Designing a nanobody against an EfeO-type cupredoxin-like domain

A phenylalanine on a surface loop is the landmark of this binding site, which also takes in several glutamates and histidines. The target is an EfeO-type cupredoxin-like domain-containing protein from the Terrabacteria group, and the binder is a nanobody.

Target sequence: MKYTVLLALAGILTIPPAFAQPAAGPILVEMVEFAFHPAAIRLRVGQSVTLRFVNRGQIAHQFVADVLRTIPAVVNDSKMRIELPGLDSLRLQPGESATIQFVLRQRGRFRFACTIEGHREAGMEGVLEVY

Starting nanobody: QVQLQESGGGLVQPGGSLRLSCAASGFTFSKSAMNWVRQAPEKGLEWVSAIMPKGSLTYYKDSVKGRFTVSRDNAKNTLYLQMNSLKPEDAAQYYCAKNRGPNGRPAYYRGQGTQVTVSS

Predicted starting complex, target first:
């Protein structure tokens, strides 16, 4: 007496909305004295985003966005991967790079800046435009 | 309309000195952070120095620290770069620059530059 168990995969494929959010590829963000390039980053709400920061400047710079302080993020560099419940800042020395990966679930314009003394005042700021 | 006009470049021997000036108009100079940048032949723009609006906070690239001094005269709307102990690698077109437009948004402005040549 042999029992054959058939597993029926009843998958109802729910078709996502016709305007489903595409996955963002890595967006390069260069840091120099005293700017982010680009300074305006367009993002889709609900889309996983990877930003790759590269400090091409001569001094340290950092990325701070208040909206990311309470949103889970994955930070990677060449040596480690860190999962954070929120990102306070990403500080890079000249020549360093790192990625951050996150999802924003609210539309709006969210400012970011380098908050090292004087850098925002010098123009080192930008905006996340989430639509 | 932002206008930036550099002057004071020239030919000097290694170890010599130059003082660059930048006359500024078309924006509130005393509230703007200002930069010196340079470009050597076949190279990209290189940031050299910055000074914040009040003049008490300055930044330099490592290779010019101790040799270059950035300063400003807010009453004269003028930015300066005192360059001492000049080296062949300092030879470049020097520009003053700002990273904000008159409306406060990110925007890049620079003048036409002044040439610094260090003889060899």
């Amino acid at each position: 007496m042999k029992y054959t168990v058939l597993l029926a995969l009843a998958g109802i494929l729910t078709i996502p909305p016709a305007f489903a959010q595409p996955a963002a590829g890595p967006i390069l963000v260069e840091m120099v004295e005293f700017a982010f390039h680009p300074a305006a980053i367009r993002l889709r709400v609900g889309q996983s985003v990877t930003l790759r920061f590269v400090n091409r400047g001569q001094i340290a710079h950092q990325f701070v966005a208040d909206v990311l302080r309470t949103i889970p993020a994955v930070v990677n560099d060449s040596k480690m991967r860190i999962e954070l419940p929120g990102l306070d800042s990403l500080r890079l020395q000249p020549g360093e790079s790192a990625t951050i990966q996150f999802v924003l679930r609210q539309r709006g314009r969210f400012r970011f800046a380098c908050t090292i003394e004087g850098h925002r005042e010098a123009g080192m700021e930008g905006v996340l435009e989430v639509y | 309309q932002v206008q930036l006009q550099e002057s004071g470049g020239g030919l000097v021997q290694p170890g010599g000195s130059l003082r660059l000036s930048c006359a500024a108009s078309g924006f509130t100079f005393s509230k703007s952070a200002m930069n010196w940048v340079r470009q050597a032949p076949e190279k990209g723009l290189e940031w050299v120095s910055a000074i914040m609006p009040k003049g008490s906070l300055t930044y330099y690239k490592d290779s010019v620290k101790g040799r270059f001094t950035v300063s400003r005269d807010n009453a004269k709307n003028t930015l300066y770069l005192q360059m001492n102990s000049l080296k062949p690698e300092d030879a470049a077109q020097y520009y003053c620059a700002k990273n904000r437009g008159p409306n406060g948004r990110p925007a890049y402005y620079r003048g036409q530059g002044t040439q610094v040549t260090v003889s060899s």

All structures here are computed rather than measured, as is every verdict on whether a mutation strengthens binding, weakens it or leaves it alone. Residues are numbered sequentially along each chain, without an antibody numbering scheme.

In the starting model, that phenylalanine, target F34, meets the binder's N35, W47 and A50. The binder's CDR2 loop lies along the target stretch from E117 to A122, while CDR3 reaches both the F34 loop and the region around target E121. Each trial is made on the incumbent, the best design so far, and is compared with it.

1. What happens when A33Y in CDR1 is combined with N99S in CDR3? Predicted affinity falls sharply, and the starting design remains the incumbent. Binder A33 rests against target A122, and binder N99 hydrogen-bonds to the backbone of target E33 and F34. The variant cannot be placed reliably, so its contacts are unknown. Tyrosine may be too large for the alanine's space, and serine too short to reach the backbone, but the trial cannot separate these effects.

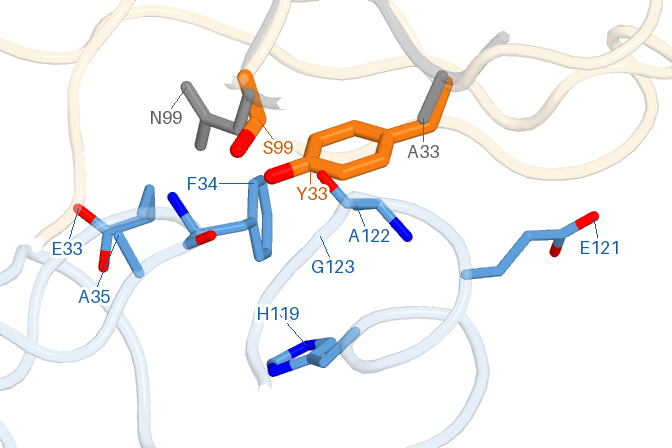
A33Y and N99S, laid onto the earlier pose near target E33, F34 and A122, with old side chains gray, new ones orange and target residues blue. Dashes in these pictures mark polar contacts in a single prediction; the text counts only contacts that most of the models share.

2. How does A50F, which puts an aromatic ring in CDR2, fare? It ranks lower and is dropped. Binder A50 touches target F34 with only a methyl group. Two phenylalanines can pack well together if they have room, but no dependable pose emerges here, which suggests that the added ring crowds the space F34 occupies.

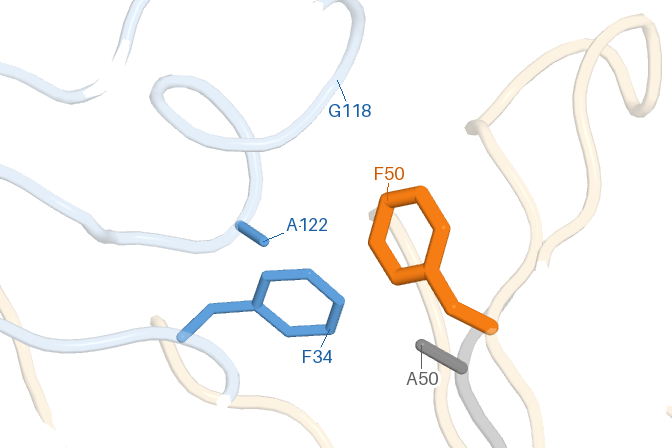
A50F with target F34, G118 and A122.

3. What does R100Y in CDR3 do? It is predicted to impair binding severely, so arginine stays. Binder R100 forms a salt bridge with target E125, lies against G123 and hydrogen-bonds to the backbone of R120 and E121. The tyrosine variant has no trustworthy pose. A neutral, rigid ring probably cannot replace a flexible, positively charged hydrogen-bond donor in this arrangement.

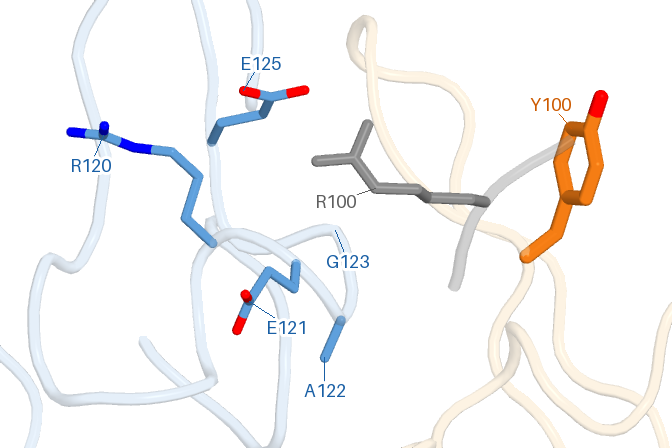
R100Y with target R120, E121, G123 and E125.

4. And the opposite exchange in CDR2, Y59R? This variant ranks far lower and is discarded. Binder Y59 packs against target I59 and H119 and hydrogen-bonds to the backbone of E117. With arginine, the binding geometry is uncertain. Although a positive charge might seem suited to the nearby glutamate, this spot appears to favor a broad ring with a well-placed polar tip.

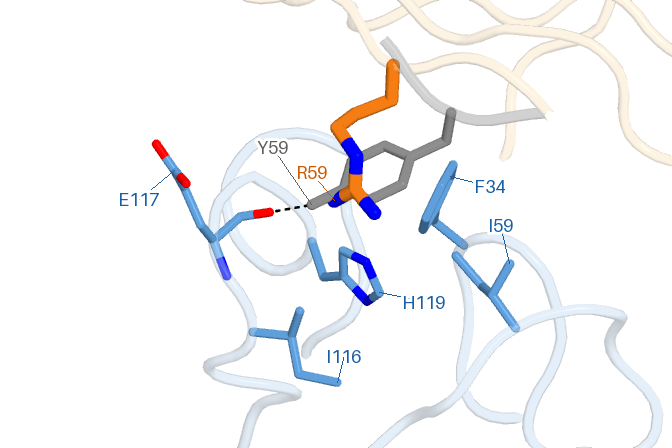
Y59R with target I59, I116, E117 and H119.

5. How does predicted affinity respond to M52N in CDR2? It falls steeply, and methionine is retained. Binder M52 covers target G118 and A122, small residues that let a flexible, nonpolar side chain come close. Asparagine is shorter and polar, so it likely covers this patch poorly, though there is no reliable model of the variant to confirm that.

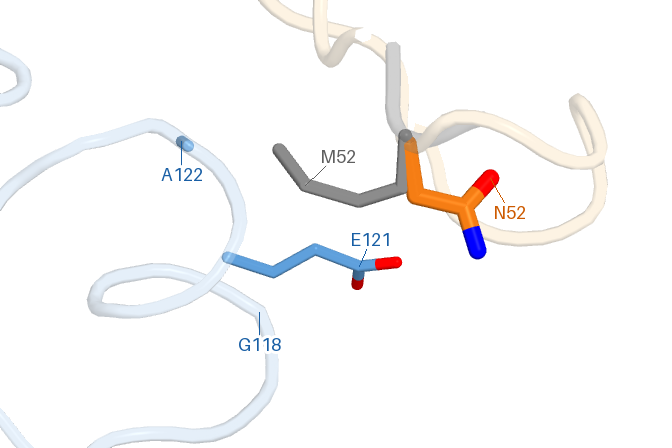
M52N, laid onto the earlier pose, with target G118, E121 and A122.

6. What is the effect of P53E, one position along? Predicted affinity is much lower, leaving the incumbent in place. Binder P53 sits against target E121, whereas the glutamate variant finds no convincing pose. Repulsion between neighboring negative charges is a plausible cause.

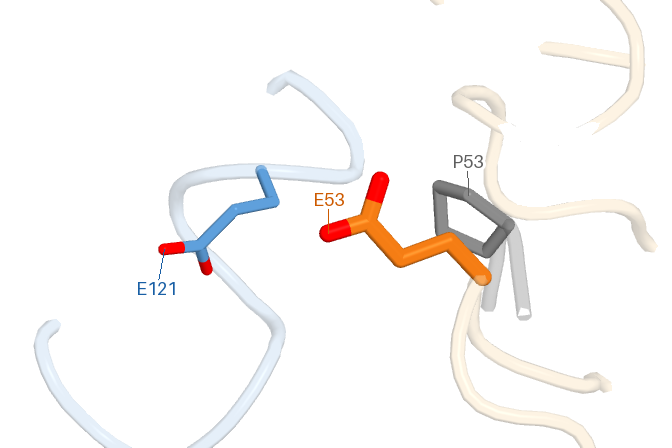
P53E with target E121.

7. Where does P53N together with N99F rank? Far lower, and neither mutation is kept. The pair replaces both the proline that touches target E121 and the asparagine that bonds to the backbone of target E33 and F34, and the complex can no longer be modelled with confidence. A phenylalanine side chain cannot make those hydrogen bonds. Both variants that alter binder N99 fare badly, but each carries a second mutation, so the case for asparagine is only suggestive.

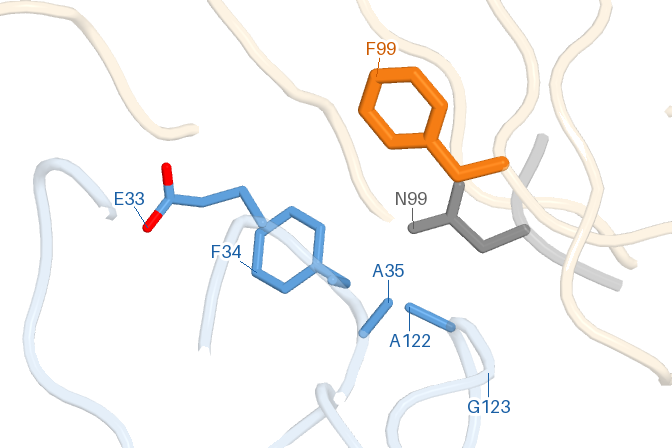
N99F with target E33, F34, A35, A122 and G123.

8. What about P53I on its own? It is predicted to improve binding, and this variant becomes the incumbent. Binder I53 rests on target E121 just as proline did, so the identity of the partner does not explain the gain. Isoleucine may fit the nonpolar stem of the glutamate better, or free the loop from proline's constraint. Since glutamate also removes that constraint and fares badly, the nature of the side chain seems to matter.

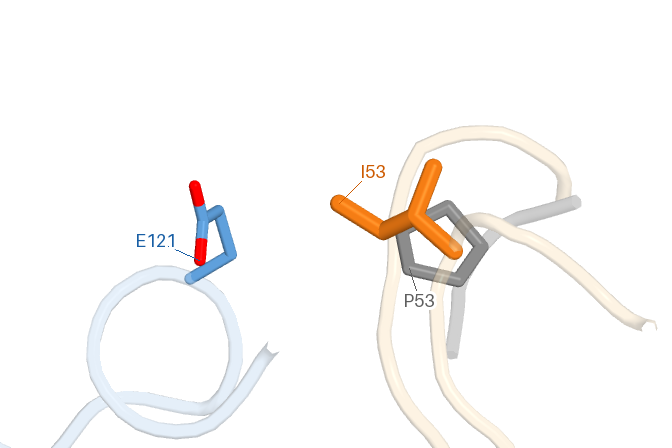
P53I with target E121.

9. What follows from G101R in CDR3? Predicted affinity rises greatly, and R101 joins I53 in the incumbent. Glycine has no consistent contact with the target, whereas arginine hydrogen-bonds to the backbone of target F36. The pose also shifts. Binder Y59 gains packing against target I116, binder R105 against target H37, and binder P106 against target V32. Meanwhile binder N35 loosens from target F34, and binder R100 loses its bonds to the backbone of target R120 and E121. The benefit may come from this whole rearrangement more than from the new hydrogen bond.

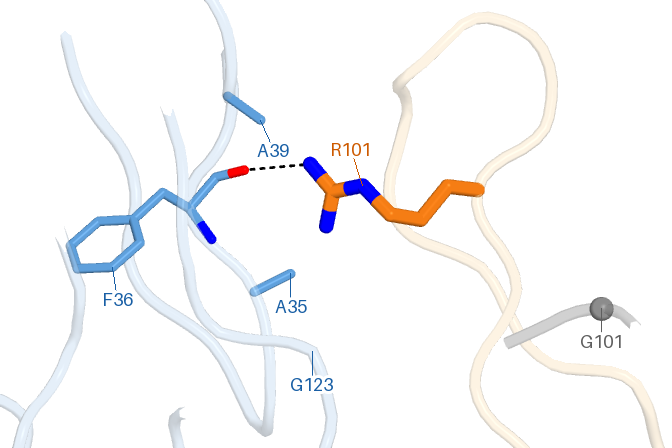
G101R, with the old binder laid onto the new pose, near target A35, F36, A39 and G123.

10. How does R105L, further along CDR3, compare? It ranks about the same, and the incumbent keeps its arginine. Binder R105 lies against target H37, which leucine only grazes. The variant also loses the contacts of binder Y59 with target I116 and binder P106 with target V32, along with the bond from binder R101 to target F36. These interactions all arrived with G101R, yet they appear dispensable here, a warning against crediting a gain to any single modelled contact.

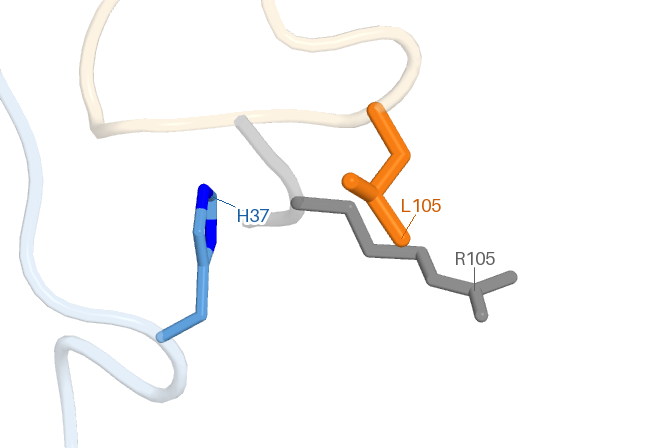
R105L with target H37.

11. What does L57D in CDR2 do to predicted binding? It impairs it heavily and is not carried forward. Binder L57 leans on target E117, and with aspartate no reliable pose is found. As with P53E, an acid replaces a nonpolar residue beside a target glutamate, probably trading useful packing for charge repulsion.

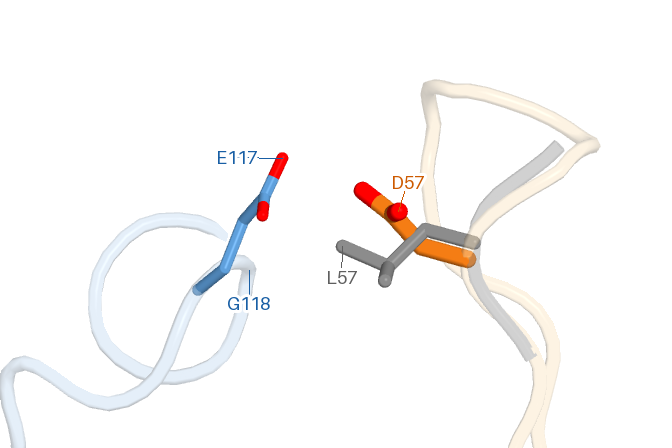
L57D with target E117 and G118.

12. What comes of G104S in CDR3? Predicted affinity is essentially unchanged, and the incumbent stands. Glycine and serine alike only brush target H37, so this position seems to have room for a small side chain. Binder R101 loses its bond to target F36, and binder P106 its packing against target A35, again without an evident cost.

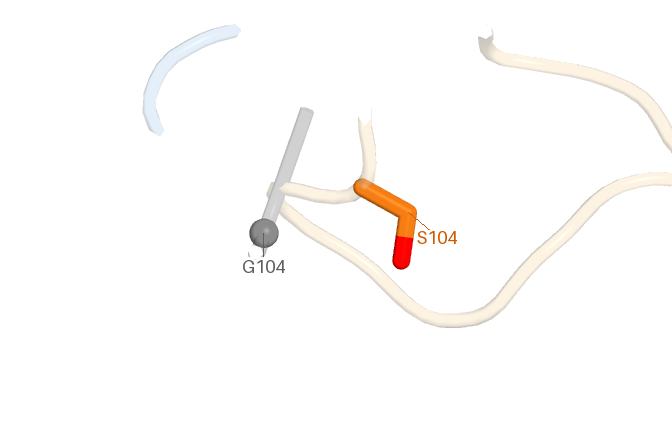
G104S, with no target residue near enough to be drawn.

13. Where does L57G, which removes the side chain altogether, rank? Much lower, so leucine stays. The leucine's packing against target E117 disappears, and glycine makes no lasting contact in its place. Because this mutation adds no charge, repulsion cannot explain both results at position 57. Lost nonpolar contact would fit both, although glycine may also make the loop too flexible.

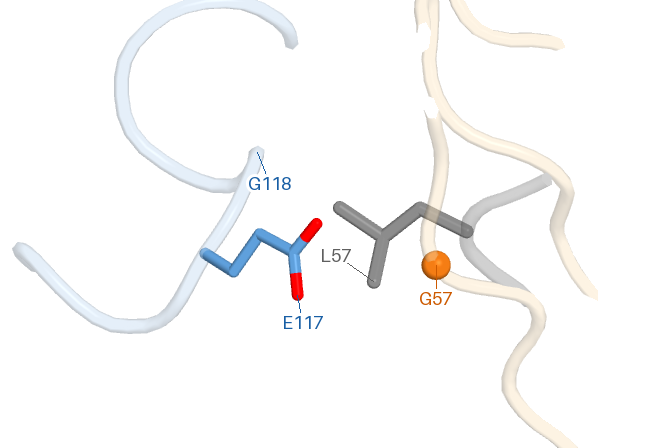
L57G with target E117 and G118.

14. How does the design respond to N35V in CDR1? Its predicted affinity falls a long way, and the mutation is dropped. Binder N35 only skims target F34 in the incumbent, yet the valine variant has no well-defined pose. The contacts do not account for so large an effect. Asparagine may instead support the nanobody's own structure beneath the interface.

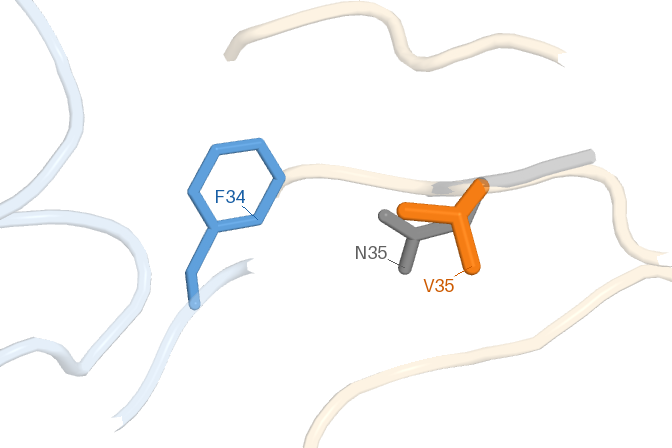
N35V with target F34.

15. What is the result of pairing M52V with R101I? Predicted affinity is far lower, and the incumbent is unchanged. Binder M52 now packs against target F34, G118 and H119, while binder R101 bonds to the backbone of target F36. The variant's placement is too uncertain to assign contacts. Valine lacks methionine's reach, and isoleucine lacks arginine's charge and side-chain hydrogen bonds, so either or both could be responsible.

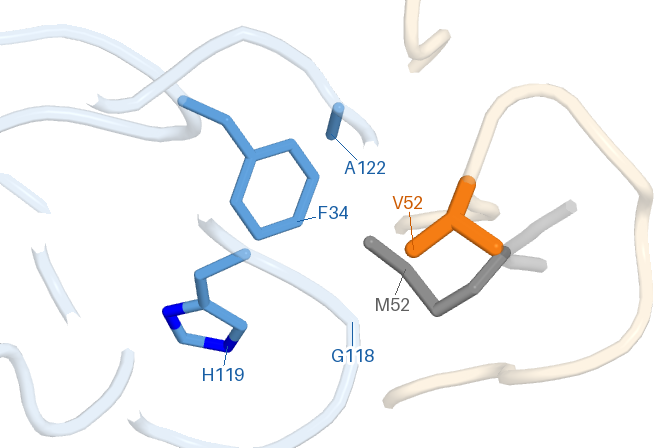
M52V with target F34, G118, H119 and A122.

16. How do G55P and L57V fare together in CDR2? The pair ranks higher, and both pass into the incumbent. Binder V57 keeps the leucine's contact with target E117, while position 55 has no persistent target contact as either glycine or proline. The contacts therefore leave the gain unexplained. Proline may stiffen the loop in a useful shape, or valine may fit more neatly, but neither is tested alone.

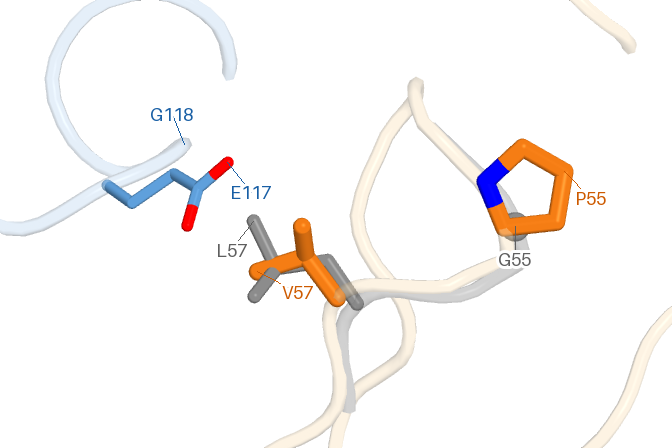
G55P and L57V with target E117 and G118.

The best design overall carries P53I, G55P, L57V and G101R. It ranks far higher than the start, and its interface is predicted with confidence.

Final nanobody: QVQLQESGGGLVQPGGSLRLSCAASGFTFSKSAMNWVRQAPEKGLEWVSAIMIKPSVTYYKDSVKGRFTVSRDNAKNTLYLQMNSLKPEDAAQYYCAKNRRPNGRPAYYRGQGTQVTVSS

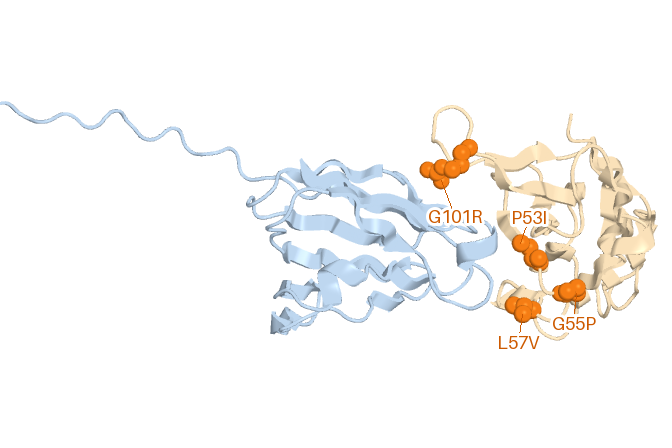
The final complex, with the target pale blue, the binder pale orange and the side chains that differ from the start shown as orange spheres.

What, then, does this target want from a binder? Around target F34, the predictions favor a nonpolar cradle with a small residue at binder position 50 and a long, flexible methionine at 52. Framework W47, never varied, completes it. Binder Y59 supplies a ring against target I59, I116 and H119 and a hydrogen bond to the backbone of E117. Against target E121 and E117, the favored side chains are aliphatic, with isoleucine at binder position 53 and valine or leucine at 57, the valine tested only alongside P55. Binder K54 adds a salt bridge to target E117 in the final model.

In CDR3, the predictions favor side chains that can hydrogen-bond to the target's backbone. Arginine at 101 reaches target F36, and binder N99 and Y108 bond to target E33, while binder P106 packs against target V32, A35 and H37. Positions 104 and 105 tolerate the substitutions tried.

The predictions argue against acids at binder positions 53 and 57, glycine at 57, a bulky ring at 50, a short polar residue at 52 and arginine at 59. They also favor keeping binder N35 over valine and, at least in the starting pose, R100 over tyrosine, even though neither is a prominent contact in the final model. Keeping binder A33 small and N99 able to hydrogen-bond is the cautious choice, though that advice rests on paired mutations.